Mutations in an antibody Fv designed against a Pseudomonas DUF6088 family protein

The starting design is an antibody Fv modelled across the helices and strands of a Pseudomonas DUF6088 family protein, possibly one domain of it. Structures and outcomes alike are computed, and none comes from an assay.

Target: MKTLPQTILEQSRQLPEGGMLAARDFLHLGSRAAVDQAFSRLAKAGLLIRVLRGLYVAPVTSRFGTRAPAVEKVVQALAQKTQDVITDSGARAANGLG

Starting design: VH: QVQLQQSGAELVKPGASVKLSCKASGYTFILYFIYWVKQRPGQGLEWIGEIGFLKGEKNFNEKFKSKATLTVDKSSSTAYMQLSSLTSEDSAVYYCTRQGVKTYWGQGTLVTVSA VL: DIQMTQSPASLSVSVGETVTITCRASENINGDLAWYQQKQGKSPQLLVYAADNLADGVPSRFSGSGSGTQYSLKINSLQSEDFGSYYCQHLDEDYMTFGGGTKLEIK

The predicted pose of the binder on its target:
Amino acid sequence: MKTLPQTILEQSRQLPEGGMLAARDFLHLGSRAAVDQAFSRLAKAGLLIRVLRGLYVAPVTSRFGTRAPAVEKVVQALAQKTQDVITDSGARAANGLG
Amino acid sequence: QVQLQQSGAELVKPGASVKLSCKASGYTFILYFIYWVKQRPGQGLEWIGEIGFLKGEKNFNEKFKSKATLTVDKSSSTAYMQLSSLTSEDSAVYYCTRQGVKTYWGQGTLVTVSA
Amino acid sequence: DIQMTQSPASLSVSVGETVTITCRASENINGDLAWYQQKQGKSPQLLVYAADNLADGVPSRFSGSGSGTQYSLKINSLQSEDFGSYYCQHLDEDYMTFGGGTKLEIK
Repeated sequence: MKTLPQTILEQSRQLPEGGMLAARDFLHLGSRAAVDQAFSRLAKAGLLIRVLRGLYVAPVTSRFGTRAPAVEKVVQALAQKTQDVITDSGARAANGLG
Repeated sequence: QVQLQQSGAELVKPGASVKLSCKASGYTFILYFIYWVKQRPGQGLEWIGEIGFLKGEKNFNEKFKSKATLTVDKSSSTAYMQLSSLTSEDSAVYYCTRQGVKTYWGQGTLVTVSA
Repeated sequence: DIQMTQSPASLSVSVGETVTITCRASENINGDLAWYQQKQGKSPQLLVYAADNLADGVPSRFSGSGSGTQYSLKINSLQSEDFGSYYCQHLDEDYMTFGGGTKLEIK
């Protein structure tokens, strides 16, 4: 069975460089405390980077090592993430804003 | 090479303010938070607050919320902490730090508040 | 706010001995605990993160353990360069807390 940190990490690998994970989007998988802890532990392990409260990105890994994603791609992903929140309906926005 | 370079020691009078700096280099500083920590002589470590470069987002230890003001300047890769209404209780070494599995600390800035 | 109670406050031991420092959290922190070493006049240096993971470059004579509210740092076969102060730390998105520290003195 996959643990919560394993699930988060696997989903991070499906994102393009600079793709953003919001802790609030994982609340269907655990309590807020458990989800926040999982993200915090992944960040402390260097497997995620906390860029804002509750918002994380994955480092880029290659045969040459690990680096932070390009800032421009993170900013682009943040703009898209903000746009997605704005377009949610009131009922869904109340559930999704956590 | 990752480095957090802090400003030099300060000797200040009670009631004054002081602004400390922490210049980040050698990493993608915009994506990370800077944390500020106080250590009085012979005492332990005490968290003051944090600030992120990306949006200037900040959070404080409630004890320091009225004492410390945190800002960042992206163009100079520098985080700042201003301490106001200084008293002898504010005499300490102040550190900036980037936390994570690779943890980096500045060298510390000594602030001495003396009448 | 989570309080961290660290013991002992100071300890005097000989080179080659084994040392254990403990840290108790006021509530369950689920292994979100780090250990730092601070030598006189220097910045703190990370030893252990997430309760039991050694930071890069830290000698294997250091080890962390614990869960829930109880955590320990163990130093096997103490070396002369190990004297200084040690701090446990809890960090989450809302708060950073340190233990009161342990001053390790070599006899």

Numbering is sequential along each chain, not by an antibody scheme. Binder residues are labelled heavy or light; all others are the target's.

Heavy CDR-H1 and CDR-H2 cover a hydrophobic patch including Ile49, Val51, Leu52 and Val71. Acidic residues meet the neighbouring basic surface: heavy Glu50 and light Glu93 pair with Arg50, light Asp32 with Lys44, and light Asp94 with Arg53.

1. Introduced into the binder, heavy Lys55Leu and light Leu91Ser give a greatly improved predicted affinity. Heavy Leu55 keeps the lysine's packing on Leu52 and Leu78 and adds Gly96 and Leu97, plausibly suiting this nonpolar patch better. Light Ser91 keeps the backbone hydrogen bond to Lys44 and trades packing for further hydrogen bonding. Both mutations are carried forward.

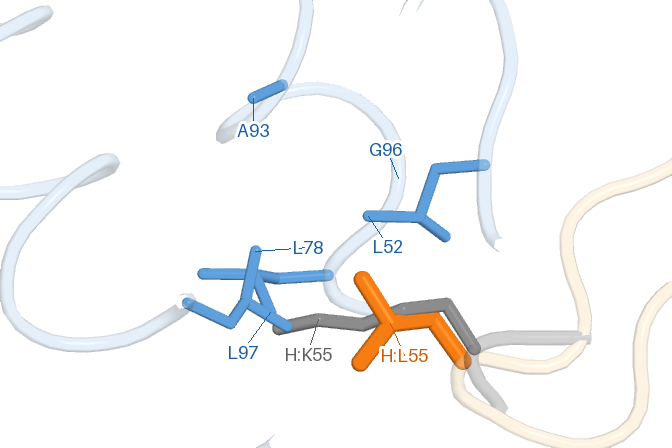
Heavy Lys55Leu near Leu52, Leu78 and Leu97, with the old side chain gray, the new one orange and target residues blue. Only one of the repeated predictions is pictured each time, with dashes for its possible hydrogen bonds; the discussion ignores those that don't recur across predictions.

2. Under heavy Tyr32Gly, Glu50Asn and Val101Thr, predicted affinity goes down sharply. The original residues pack on Ile49, pair with Arg50 and bond to the Lys44 backbone, respectively. Losing a ring and a charge may be costly, but the mutant's placement is too uncertain to interpret.

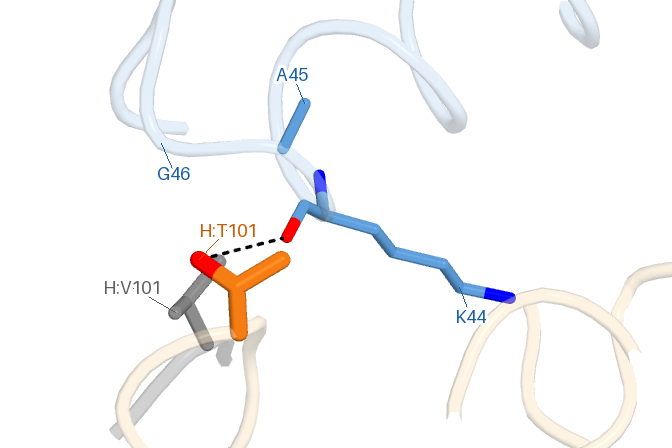
Heavy Val101Thr with Lys44, Ala45 and Gly46.

3. In this model, heavy Lys58Thr, Gly100Gln and Val101Arg appear to leave the binder better at binding the target. Heavy Gln100 packs on Arg50 and bonds to its backbone, where glycine only grazed Lys44. Heavy Arg101 shifts a backbone hydrogen bond from Lys44 to Ala43, while heavy position 58 stays out of contact. All three are retained, their individual shares unresolved.

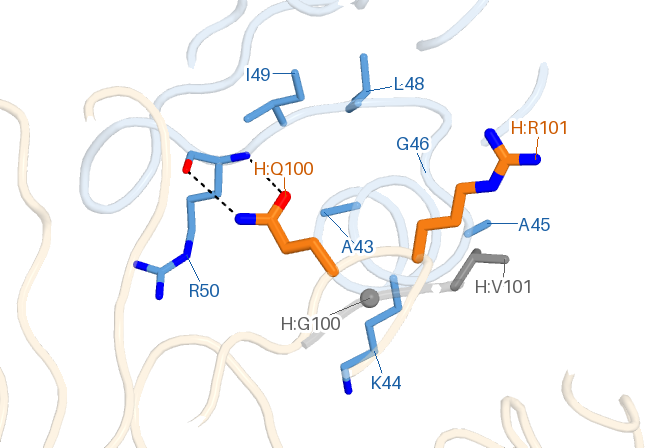
Heavy Val101Arg and Gly100Gln with Ala43, Lys44, Gly46 and Arg50.

4. The predicted affinity of the heavy Ile30Leu, Gln99Met and Lys102Pro mutant, set against the best design so far, comes out about even. Heavy Leu30 packs on Val71 as isoleucine did, and the other two positions have little contact before or after. Mutant 3 remains the base.

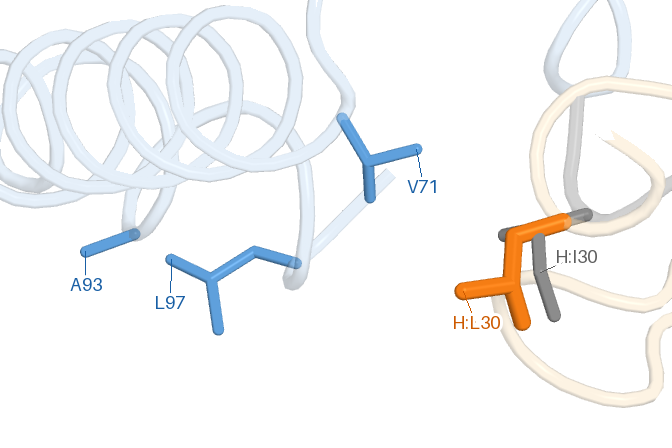
Heavy Ile30Leu near Val71, Ala93 and Leu97.

5. With heavy Tyr32Arg, heavy Leu55Trp and light Asp94Pro, predicted affinity falls steeply. Heavy Trp55 reaches beyond Leu52 to Val51, Val75 and Leu78, but heavy Leu31 and Phe33 lose hydrophobic contacts, perhaps displaced by its bulk. Heavy Arg32 scarcely reaches Ile49, and light Pro94 replaces the Arg53 salt bridge with packing.

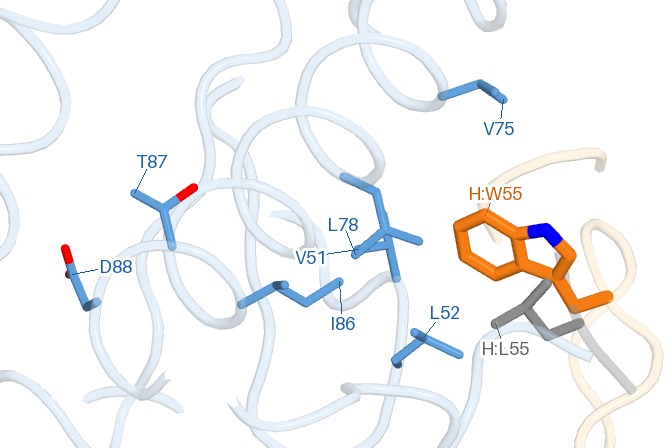
Heavy Leu55Trp among Val51, Leu52, Val75 and Leu78.

6. Introduced into the binder, heavy Arg101Leu and light Asp32Gln compromise predicted affinity. Heavy Leu101 gains packing on Ile49, Pro59 and Thr66 but loses the Ala43 backbone bond. Neutral light Gln32 bonds to Ser40 and gives up the Lys44 salt bridge; light Glu93 also loses its bridge to Arg50. The lost charge pairs may outweigh the added packing.

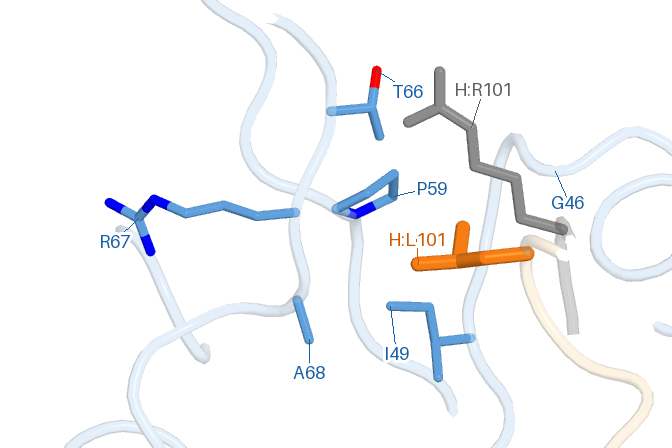
Heavy Arg101Leu near Gly46, Ile49, Pro59 and Thr66, with the old binder laid onto the new pose.

7. Under heavy Ile30Leu, heavy Gln99Pro and light Asp92Thr, predicted affinity goes up. Heavy Leu30 still rests on Val71, heavy Pro99 makes no lasting contact, and light Thr92 brushes Ser40 as aspartate did. Heavy Thr28 gains packing on Ala68, while heavy Gln100 and Arg101 lose their bonds to Arg50 and Ala43. The contacts offer no clear explanation, though proline may stiffen CDR-H3. All three mutations are carried forward.

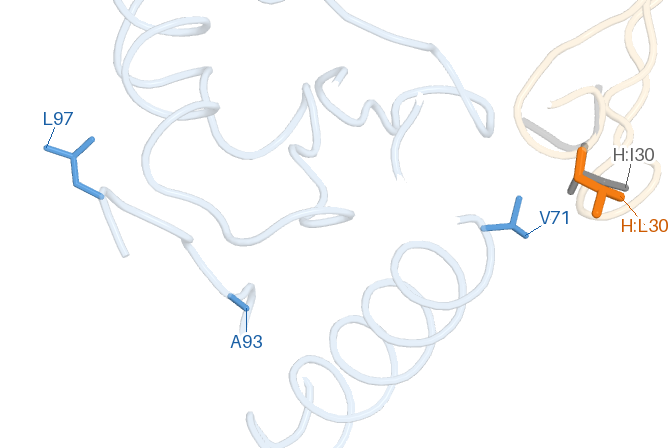
Heavy Ile30Leu with Val71, Ala93 and Leu97.

8. In this model, heavy Gly56Asp, Lys102Pro and Thr103Tyr appear to leave the binder no better or worse at binding. None of the original residues holds a steady contact, and of the replacements only heavy Tyr103 grazes the target, at Lys44. These peripheral changes are not kept.

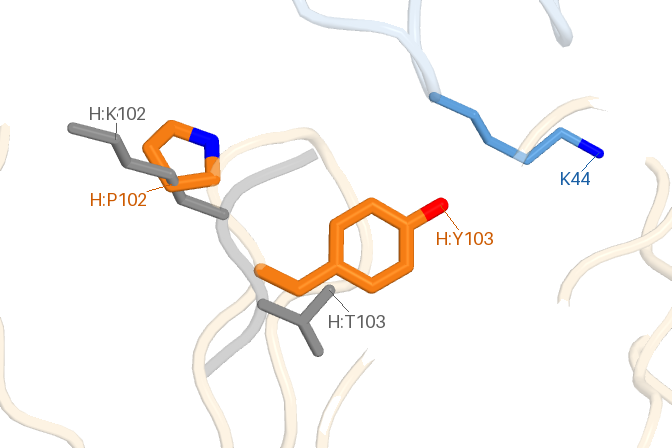
Heavy Thr103Tyr and Lys102Pro with Lys44.

9. The predicted affinity of the heavy Tyr32Glu, light Ile29Val and light Asp94Glu mutant comes out behind the best design so far. Each replacement keeps its predecessor's contact, with Ile49, Gln37 and Arg53 respectively. However, heavy Leu54 leaves Leu52 and light Glu93 loses its backbone bond to Arg53. Glutamate may also suit nonpolar Ile49 less well than a ring does.

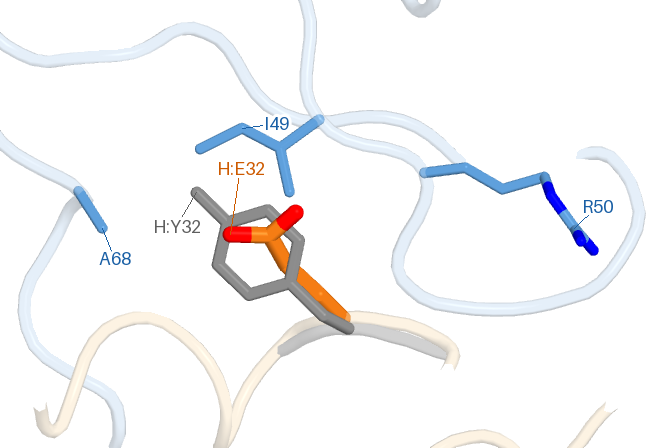
Heavy Tyr32Glu near Ile49, Arg50 and Ala68.

10. With heavy Leu30Ile and Gln100Gly, both reversions, predicted affinity stays about where it was. Packing on Val71 persists, and only glancing contacts at heavy position 100 are lost. Neither side chain seems essential, which points tentatively to heavy Pro99 or light Thr92 for the gain in mutant 7. The reversions are not adopted.

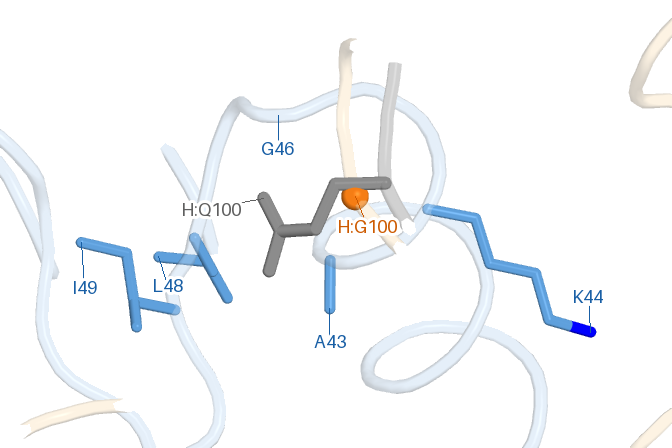
Heavy Gln100Gly near Ala43, Lys44, Leu48 and Ile49.

11. Introduced into the binder, heavy Glu50Trp, heavy Glu57Val and light Asn30Tyr severely compromise predicted affinity. Heavy Trp50 cannot form the Arg50 salt bridge, heavy Val57 loses the bond to the Arg53 backbone, and light Tyr30 packs on Gln37 where asparagine hydrogen-bonded. Larger or less polar side chains probably leave these polar partners unsatisfied.

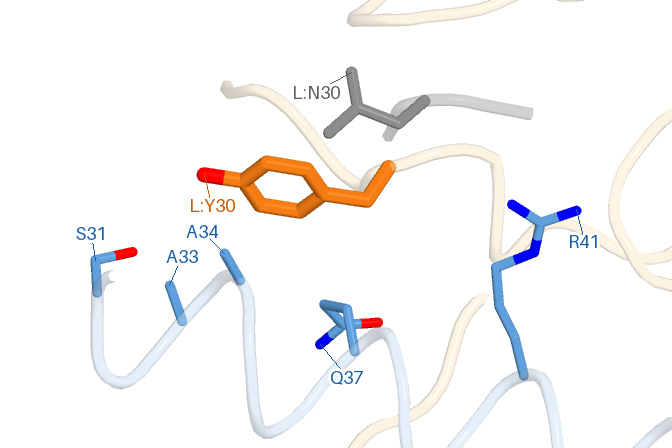
Light Asn30Tyr near Ala33, Ala34, Gln37 and Arg41.

12. Under heavy Thr28Asn, heavy Tyr32Ala and light Asn30Val, predicted affinity goes down. Heavy Asn28 leaves Ala68, and heavy Ala32 is too short to reach Ile49. Light Val30 retains the backbone bond to Arg41 but lacks an amide to bond with Gln37. Any of these losses could contribute.

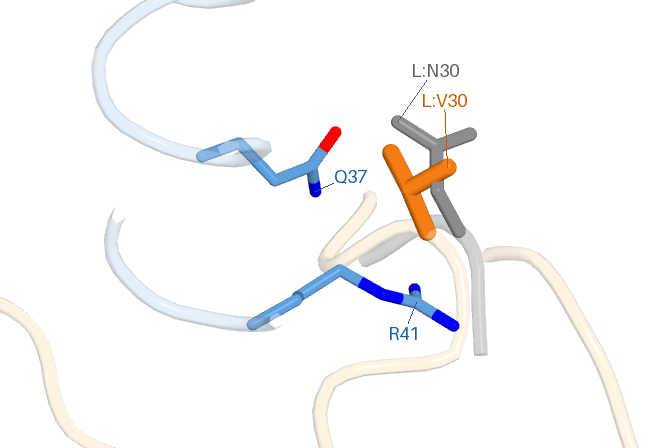
Light Asn30Val with Gln37 and Arg41.

13. In this model, light Ile29Val, Asp32Tyr and Ser91Arg appear to leave the binder far worse at binding. Light Tyr32 packs on Gln37 and Arg41 but forfeits the Lys44 salt bridge. Light Arg91 loses serine's bonds to Lys44 and brings positive charge close to Arg50, a likely repulsion. Light Val29 and Asn30 lose their hydrogen bonds to the target.

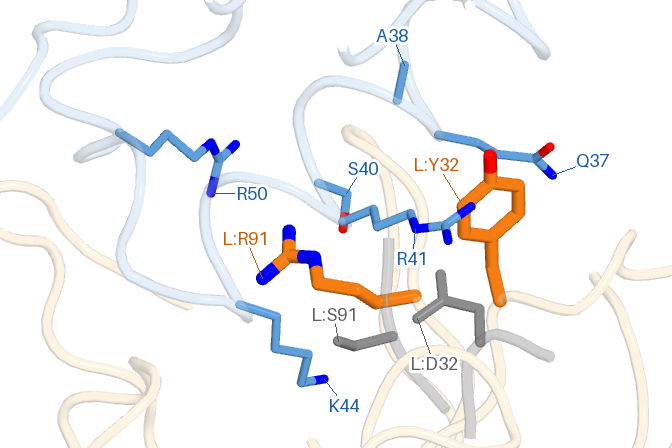
Light Asp32Tyr and Ser91Arg near Gln37, Arg41, Lys44 and Arg50.

14. The predicted affinity of the light Gly31Trp, Thr92Gln and Asp94Trp mutant comes out behind the best design so far. The first two positions still only skim Arg41 and Ser40. Light Trp94 lies against Arg53 without the salt bridge, and light Asp32 switches from Lys44 to Arg41. Aromatic packing seems a poor substitute for the original charge pairing.

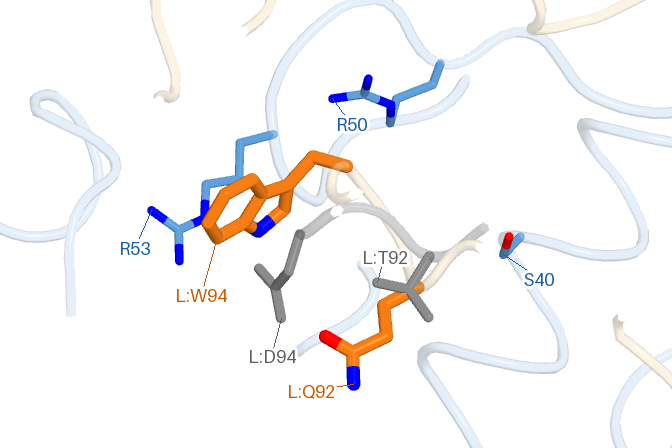
Light Asp94Trp and Thr92Gln with Ser40, Arg50 and Arg53.

15. With heavy Leu55Ile, heavy Gln100Met and light Ser91Asp, predicted affinity falls. Heavy Ile55 still packs on Leu52, heavy position 100 remains marginal, and light Asp91 trades hydrogen bonds for a salt bridge with Lys44. Heavy Leu54 loses Leu52 and light Asp32 loses Arg41. The cause is unclear, but the added charge pair does not ensure a gain.

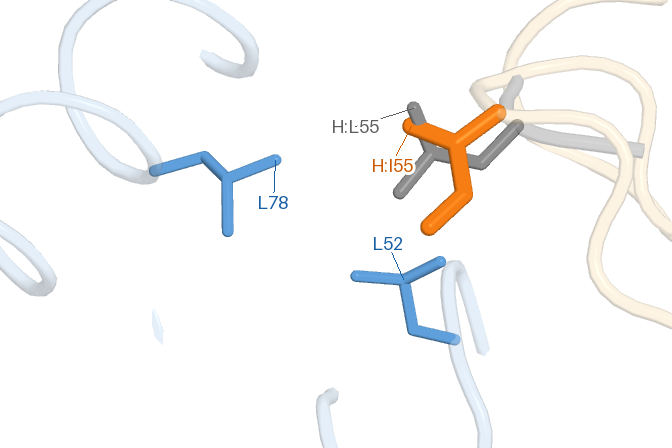
Heavy Leu55Ile with Leu52 and Leu78.

The best design overall is mutant 7, with a confidently modelled interface and predicted binding far better than at the start. It carries heavy Ile30Leu, Lys55Leu, Lys58Thr, Gln99Pro, Gly100Gln and Val101Arg, and light Leu91Ser and Asp92Thr.

Final design: VH: QVQLQQSGAELVKPGASVKLSCKASGYTFLLYFIYWVKQRPGQGLEWIGEIGFLLGETNFNEKFKSKATLTVDKSSSTAYMQLSSLTSEDSAVYYCTRPQRKTYWGQGTLVTVSA VL: DIQMTQSPASLSVSVGETVTITCRASENINGDLAWYQQKQGKSPQLLVYAADNLADGVPSRFSGSGSGTQYSLKINSLQSEDFGSYYCQHSTEDYMTFGGGTKLEIK

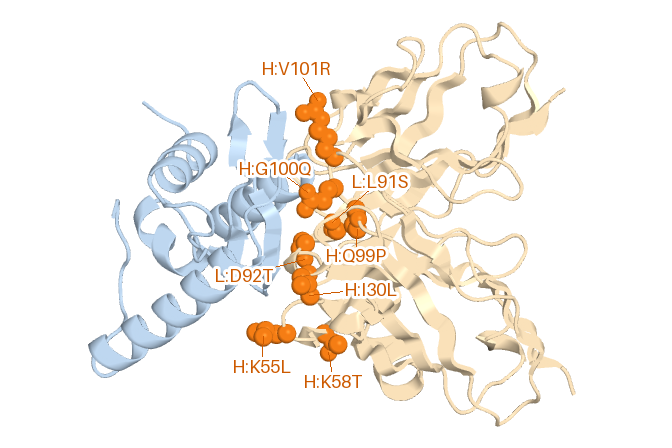
The final complex, with the target pale blue, the binder pale orange and side chains that differ from the start as orange spheres.

Since no mutation is tested alone, the preferences of this target are inferences. On the hydrophobic patch, the predictions favor leucine at heavy 55 against Leu52 and tyrosine at heavy 32 against Ile49, with leucine or isoleucine at heavy 30 on Val71. Heavy Leu31, Phe33 and Leu54 complete this surface but are never varied.

On the polar side, they favor heavy Glu50 for Arg50, light Asp32 for Lys44 and light Asp94 for Arg53. Hydrogen bonds from heavy Glu57, light Asn30, light Glu93 and a small, neutral light Ser91 support these pairs. Heavy 56 and 100 and the tail of CDR-H3 at heavy 102 and 103 appear tolerant. The predictions disfavor exchanging the paired acids for neutral or aromatic residues, shrinking or charging heavy Tyr32, and placing positive charge beside Arg50.